Side-chain swaps in a nanobody against a glutaredoxin domain-containing protein

The target was a glutaredoxin domain-containing protein from Rhodospirillales: MLVELYARKDCVFCGKVRAWFARHQIPYIEHTVSGVDDFARMQERLPGARSIPQVVIDDHLIGGLDTLLRYEGPLLERLKGPTPPLDAAPAASPSS

The starting nanobody, numbered sequentially along its chain like the target: EVQLVESGGGLVQAGGSLRLSCVASGIDLKNSGLAWYRQPPGNERDWVATILGQLPLYADSVKGRFTVSRDNAKNTLYLQMNSLEPEDTATYYCWDDETKIWGQGTLVTVSS

The predicted pose of the binder on its target:
Amino acid sequence: MLVELYARKDCVFCGKVRAWFARHQIPYIEHTVSGVDDFARMQERLPGARSIPQVVIDDHLIGGLDTLLRYEGPLLERLKGPTPPLDAAPAASPSS
Amino acid sequence: EVQLVESGGGLVQAGGSLRLSCVASGIDLKNSGLAWYRQPPGNERDWVATILGQLPLYADSVKGRFTVSRDNAKNTLYLQMNSLEPEDTATYYCWDDETKIWGQGTLVTVSS
């Protein structure tokens, strides 16, 4: 699965999304959105994106921080696949 | 204005199948997260399934039996329900994550 993040470095919600990816050991590619031209290019690819951060999984627009948290369990199940990492501390979240 | 209209509910015997539809107006569904919820009689609304783009997510209780999909050309969200059980009896609602709008609901009754 290819995970992408549209973000800006001094954005608080973007930082929370990065922390979420780091906590769950999810690799991703970051696209910097640092002005109106960057924002417009994001919207050309993702017409539904109206803010940052925006998460994309296999070209599907997932959304921002609130969507990640709302669907955390099901999303982690899809992202980690059949063999989750064993070197992380056990999570209290729902299992797949 | 934004409207979501569900249809396809009805009475079905256990083990049967139904397909629910949710037709949207006033929004472009291809860019929205869309969900199905259900409210069993005398209970709260429970999440059933969500489609994010084309990525389906399911509650554990319906995995393998229900399939959520969307037809962007028809601006329509679907829920294919197979192997129905009496506990699936509920009013089923369509929900748009972006606009926070509910549909009116469509009743599904599963008899034994």

Every structure and every effect on binding below was computed, not measured.

The first design combined L52N in CDR2 with E98A in CDR3. L52 had rested against target I62, T67 and Y71, and E98 had formed a salt bridge with target R50. Relative to the starting nanobody, the swaps made the predicted interaction far weaker. No reliable pose emerged, perhaps because a greasy contact and a charge pair went together. The starting nanobody remained the incumbent, the best design so far and the base for the next.

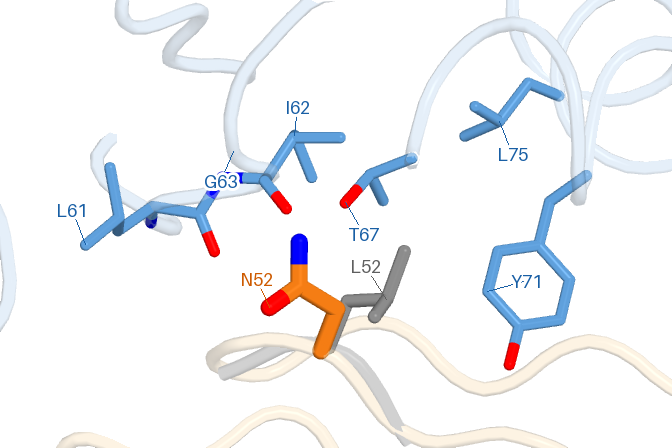
L52N overlaid on the earlier pose near target I62, T67 and Y71, with the old side chain gray, the new one orange and target residues blue. In every panel, a dashed line is a polar contact in that particular model; the description keeps to bonds found in a majority of the models.

Next came N31Y in CDR1 and L55I in CDR2. N31 had lain against target P47 and G48, and L55 against target H60 and R78. The predicted call was enhanced binding, and this became the incumbent. Y31 kept the same partners, while I55 met target M1, I57 and R78, possibly a better setting for a hydrophobic side chain. Binder Q54 gained a hydrogen bond to target H60 and W95 reached target R70, though T50 lost its bond to target Y71.

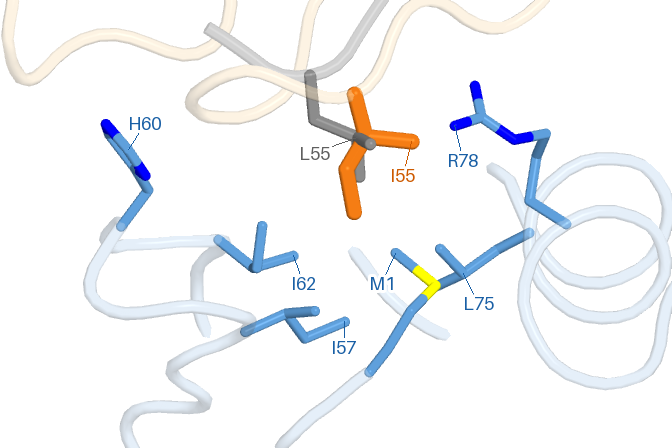
L55I among target M1, I57, H60 and R78.

Y31I and P56N replaced the tyrosine beside target P47 and G48 and a CDR2 proline whose backbone hydrogen-bonded to target R78. The nanobody was predicted to bind worse, and the incumbent stayed. I31 only grazed target G48, and N56 hardly reached target R78, so loosening at either site may have been responsible.

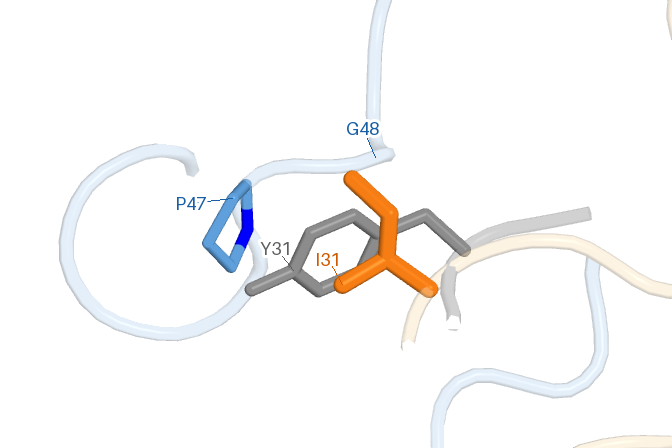
Y31I beside target P47 and G48.

K30E, G33N and D97Q followed. Neither CDR1 residue, K30 or G33, had touched the target consistently, while D97 in CDR3 had a salt bridge with target R70. This design showed a predicted gain in affinity and became the incumbent. E30 stayed uninvolved, but N33 hydrogen-bonded to the backbone of target L61 and I62, and Q97 to the I62 backbone and T67. Amides can both donate and accept hydrogen bonds, which probably suited this strand. Like-charge pairings of binder D60 with target E77 and binder K100 with target R70 also disappeared.

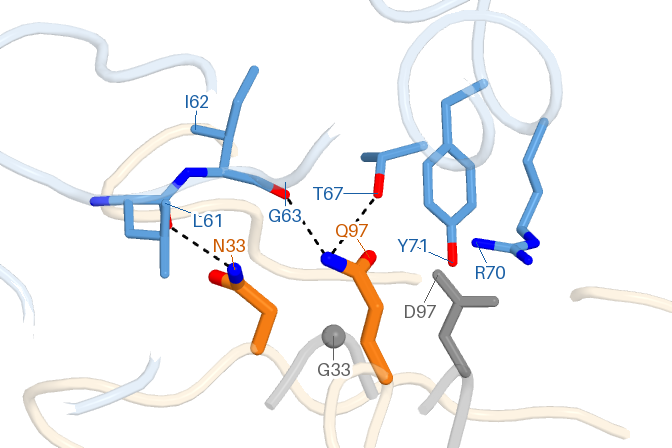
D97Q and G33N near target L61, I62, T67 and R70.

In CDR2, Q54A and P56D replaced a glutamine bonded to target H60 and the proline against target R78. The swaps made the modelled interaction stronger and were carried forward. A54 only brushed R78, while D56 kept the backbone bond to that arginine and added a salt bridge. Binder N33 and the G53 backbone now bonded to target H60, suggesting that the smaller alanine let its neighbours settle against the strand.

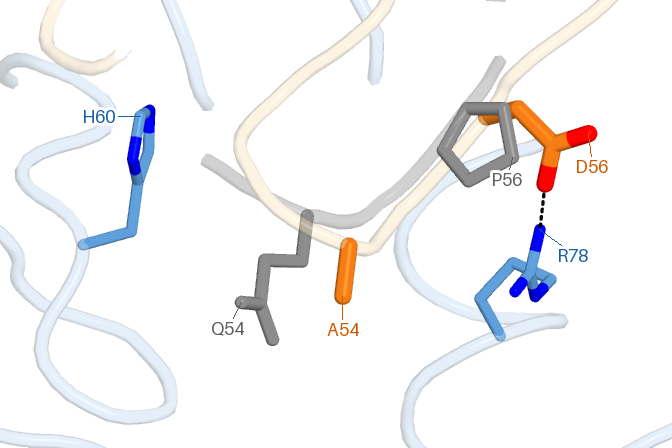
P56D and Q54A with target H60 and R78.

D56Q and E98Q neutralized two acids: D56 had paired with target R78, whereas E98 only skimmed target G48 and R50 in this incumbent. The predicted call was essentially no effect on binding, so the incumbent stayed. Q56 retained the backbone bond to R78, and Q98 leaned on G48. The salt bridge at binder position 56 therefore seemed dispensable here.

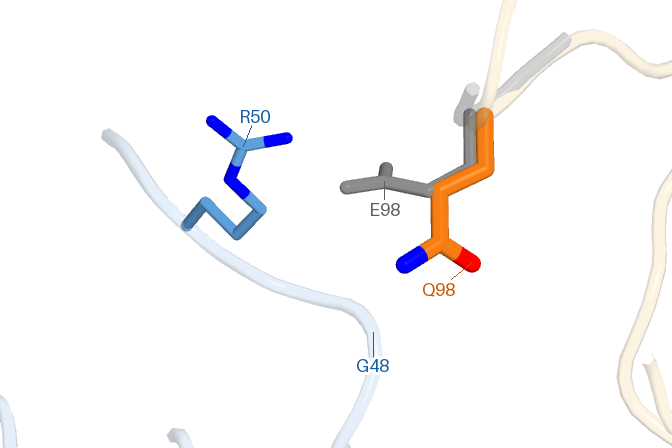
E98Q beside target G48 and R50.

T50A and I55V trimmed two CDR2 residues. T50 had been hydrogen-bonded to target Y71 again, and I55 had touched target M1, I57 and R78. The nanobody was predicted to bind better and became the incumbent. A50 still met Y71, and V55 kept only R78. Binder L57 gained contact with target R78 and Q97 bonded to target R70, so smaller side chains may have allowed closer seating against the helical surface.

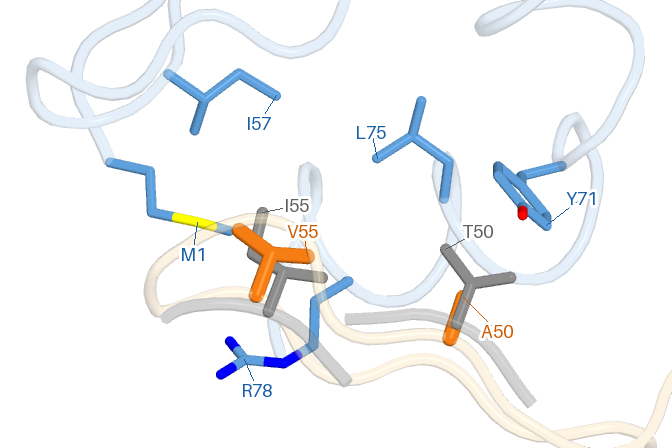
I55V and T50A with target M1, I57, Y71 and R78.

A35W, L57W and Q97W placed a tryptophan in each CDR. A35 had grazed target Y71, L57 had nestled against target Y71, P74, L75 and R78, and Q97 had bonded to target I62, T67 and R70. The design showed a large predicted loss of affinity and was dropped. It had no dependable pose, plausibly because the bulky rings crowded the interface and displaced Q97's polar network.

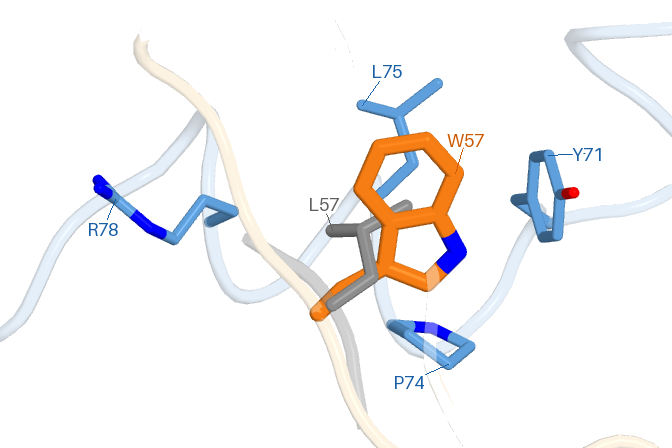
L57W overlaid on the earlier pose near target Y71, P74, L75 and R78.

L52Q and E98K altered the leucine against target I62 and Y71 and the glutamate now paired with target R50. Relative to the incumbent, the predicted interaction was far weaker, and neither swap was kept. The complex could not be modelled with confidence. A polar group on a hydrophobic patch and a lysine facing an arginine were both plausible causes.

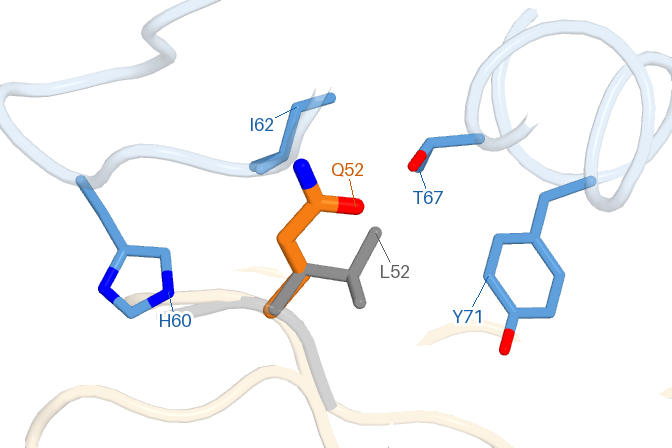
L52Q overlaid on the earlier pose near target I62 and Y71.

N33S and L57I came next. N33 had bonded to target H60 and the L61 and I62 backbone, and L57 had covered target Y71, P74, L75 and R78. The predicted call was sharply reduced binding, leaving the incumbent in place. S33 held only the I62 backbone, and I57 on the binder lost target L75. Bonds from binder G53, Q97 and E98 also lapsed. Serine was probably too short to span the strand, though isoleucine's different branching may have contributed.

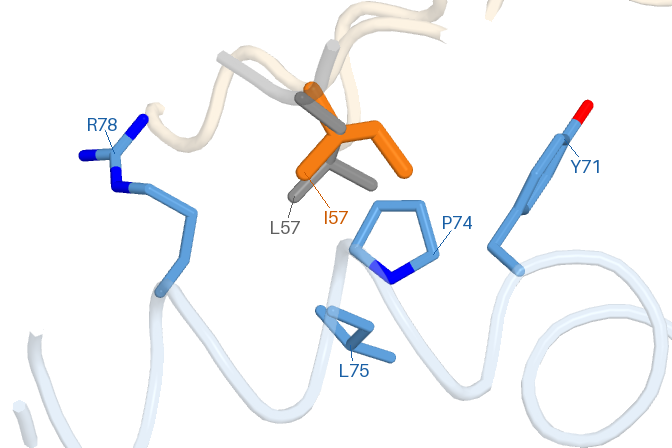
L57I against target Y71, P74, L75 and R78.

A50T and Q97E changed the alanine against target Y71 and the glutamine bonded to target I62, T67 and R70. The nanobody was predicted to bind much worse and was set aside. T50 regained its Y71 bond, and E97 kept T67 and formed a salt bridge with R70, but lost the I62 backbone. A carboxylate cannot donate a hydrogen bond, which may have mattered, although the contacts hardly explained so large a drop.

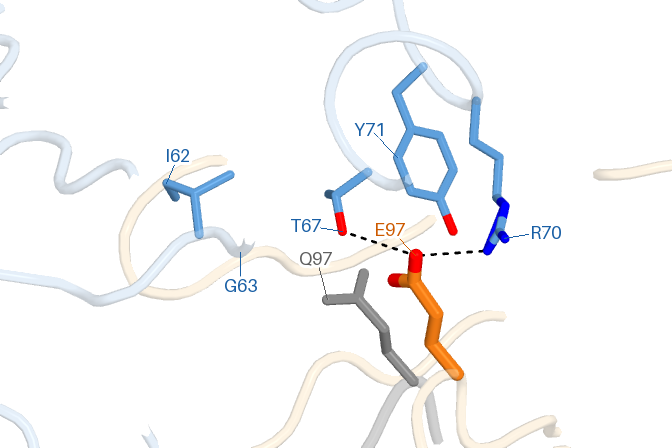
Q97E with target I62, T67 and R70.

D56V, W95F and E98D were tried together. D56 had paired with target R78, W95 in CDR3 had lain against target R70, and E98 had paired with target R50. This design showed a predicted loss of affinity, and the incumbent stayed. None of the replacements held a lasting contact, perhaps for lack of charge or reach. Binder N33 and Q97 both released the target I62 backbone, and Q97 moved from target T67 to Y71.

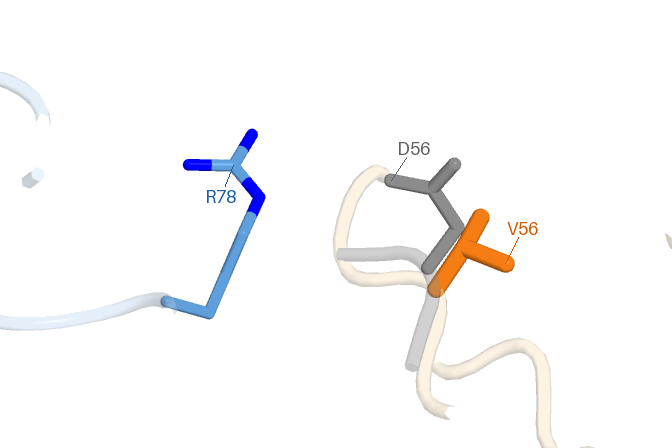
D56V beside target R78.

Y31Q and A50L replaced a tyrosine that now only brushed target H60 and the alanine against target Y71. The swaps made the predicted interaction far weaker and were discarded. No trustworthy pose was found. Position 50 had accommodated threonine and alanine, so leucine may have been too large.

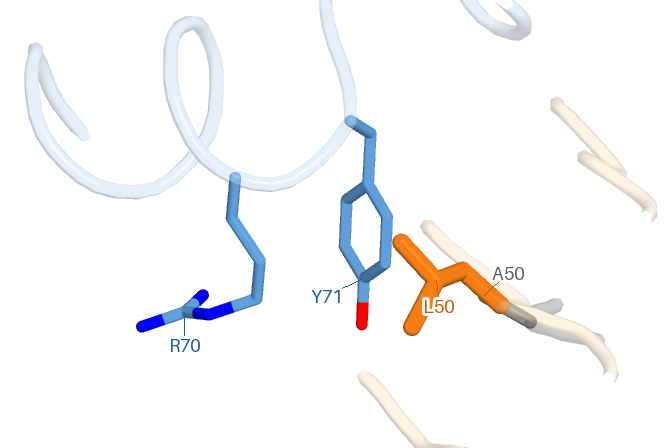
A50L overlaid on the earlier pose near target R70 and Y71.

G53P and Y58L both lay in CDR2, where the G53 backbone had bonded to target H60 and Y58 had grazed target P74. The predicted call was greatly reduced binding, so the incumbent stood. The pose shifted, with P53 against target L61 and L58 out of steady contact. Binder N33 lost target H60 and L61 and bonded to T67. Proline's rigid backbone, lacking an amide hydrogen, probably could not substitute for glycine.

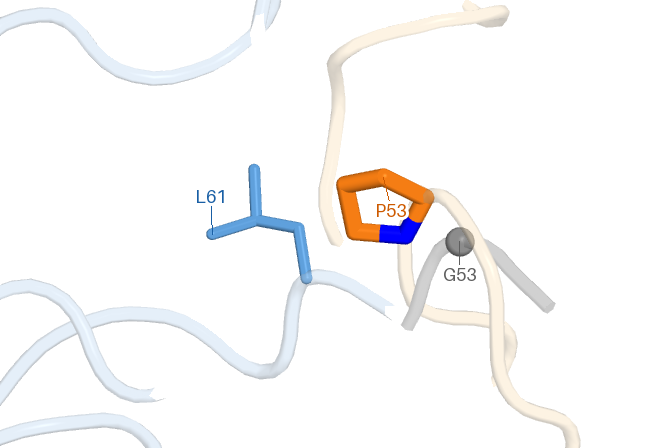
G53P beside target L61, with the old binder overlaid on the new pose.

S32H in CDR1 accompanied D56P. S32 had skimmed target H60, and D56 had its salt bridge with target R78. The nanobody was predicted to bind far worse and was not retained. H32 found no stable partner, P56 scarcely reached R78, and the pose moved, pulling binder N33 off target H60 and L61. Proline had served at 56 earlier, which cast some suspicion on the histidine without isolating it.

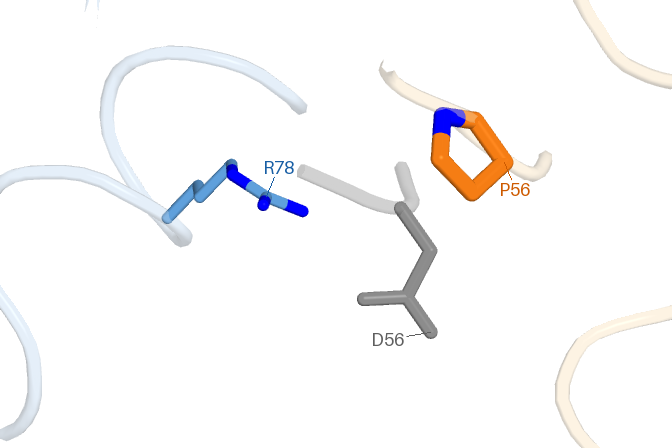
D56P beside target R78.

N33H, L52S and W95M changed the asparagine bonded along target H60 to I62, the leucine against target I62 and Y71, and the tryptophan against target R70. The design showed a steep predicted loss of affinity and was dropped. Its pose was too uncertain to read, and disturbing strand and helix contacts together left no single explanation.

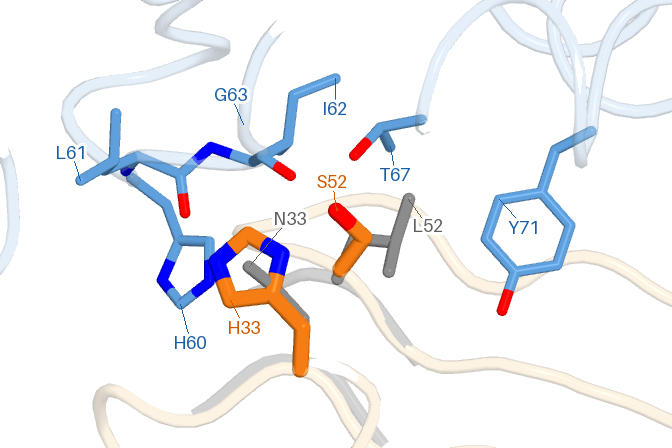
N33H and L52S overlaid on the earlier pose near target H60, L61, I62 and Y71.

L52Y and Y58F replaced the leucine against target I62 and Y71 and the tyrosine at the edge of target P74. The modelled interaction was far weaker than the incumbent's, and neither swap was kept. No convincing pose emerged. Y58F removed only a hydroxyl, so the likelier cause was tyrosine fitting poorly where leucine had sat.

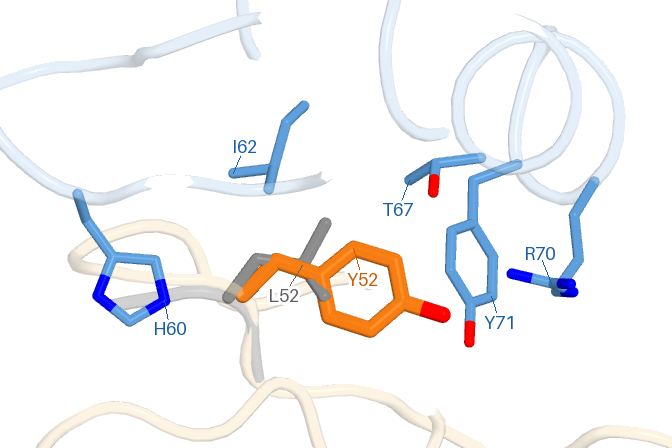
L52Y overlaid on the earlier pose near target I62, T67 and Y71.

G53A, V55T and Y58R altered CDR2 residues that had, respectively, bonded to target H60, leaned on target R78 and brushed target P74. The predicted call was much reduced binding, and the incumbent stayed. The pose was unresolved. Crowding at 53, polarity at 55 or a positive charge near the target's arginines could each have contributed.

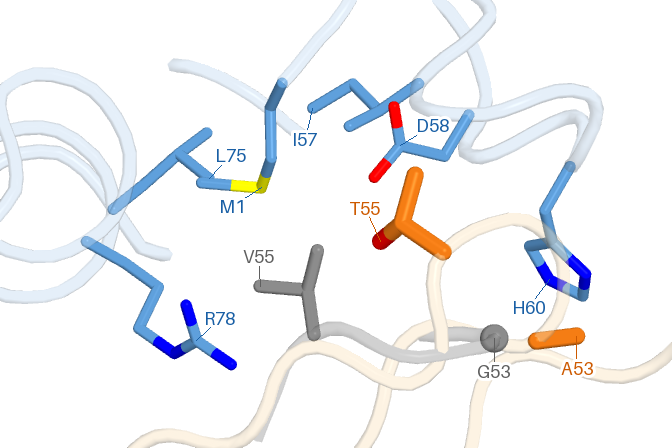
V55T and G53A overlaid on the earlier pose near target H60 and R78.

Y31F and G53T changed two residues near target H60, which Y31 had grazed and the G53 backbone had bonded. The nanobody was predicted to bind far worse and was set aside. F31 met target P47, and T53 touched H60 and bonded to the target L61 backbone, while binder N33 lost both those partners. As with proline, a side chain at 53 seemed to displace N33.

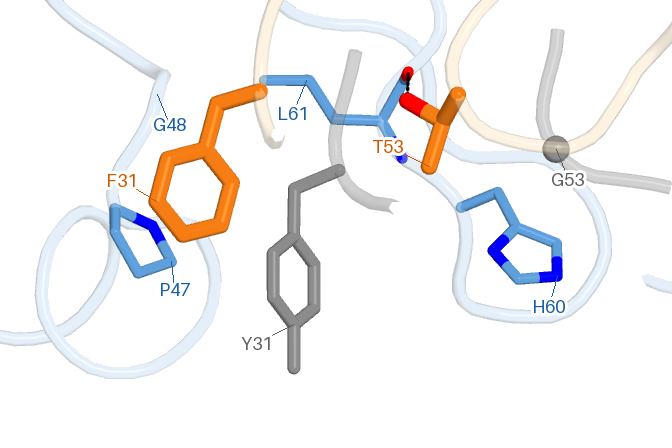
G53T and Y31F with target P47, G48, H60 and L61.

The best design overall was the incumbent established by T50A and I55V. It differed from the start by K30E, N31Y, G33N, T50A, Q54A, L55V, P56D and D97Q, with far better predicted binding and a confidently modelled interface.

Its sequence was: EVQLVESGGGLVQAGGSLRLSCVASGIDLEYSNLAWYRQPPGNERDWVAAILGAVDLYADSVKGRFTVSRDNAKNTLYLQMNSLEPEDTATYYCWDQETKIWGQGTLVTVSS

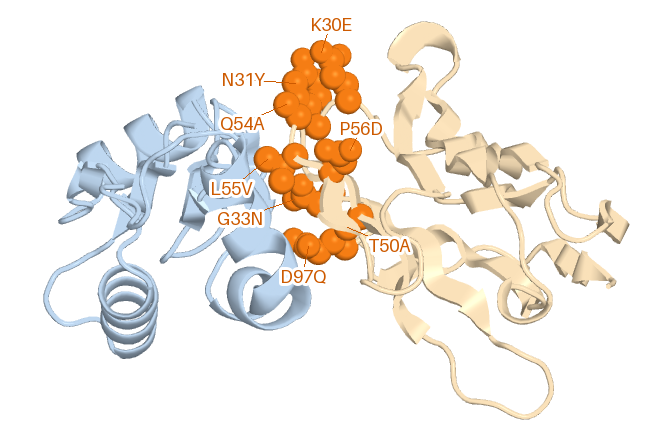
The final complex, with the target pale blue, the binder pale orange and side chains that differ from the start as orange spheres.

The predictions favored a binder that joined hydrogen bonding along the target's H60 to I62 strand with hydrophobic contact around target Y71, P74 and L75. The strand side suited neutral amides at binder 33 and 97, the latter also reaching target T67 and R70, and glycine at 53. The hydrophobic side suited leucines at binder 52 and 57, the unchanged framework W47, and small residues at 50 and 55. Around these, binder W95 lay against target R70, and D56, E98 and K63 paired with target R78, R50 and E77, though the acids at 56 and 98 could be neutralized together in an earlier incumbent without evident cost.

The predictions disfavored designs with polar or aromatic replacements at binder 52, any tested side chain at 53, bulk at 50 or 57, or loss of the amides at 33 and 97. Because swaps always came in groups, these single-position preferences remained inferences.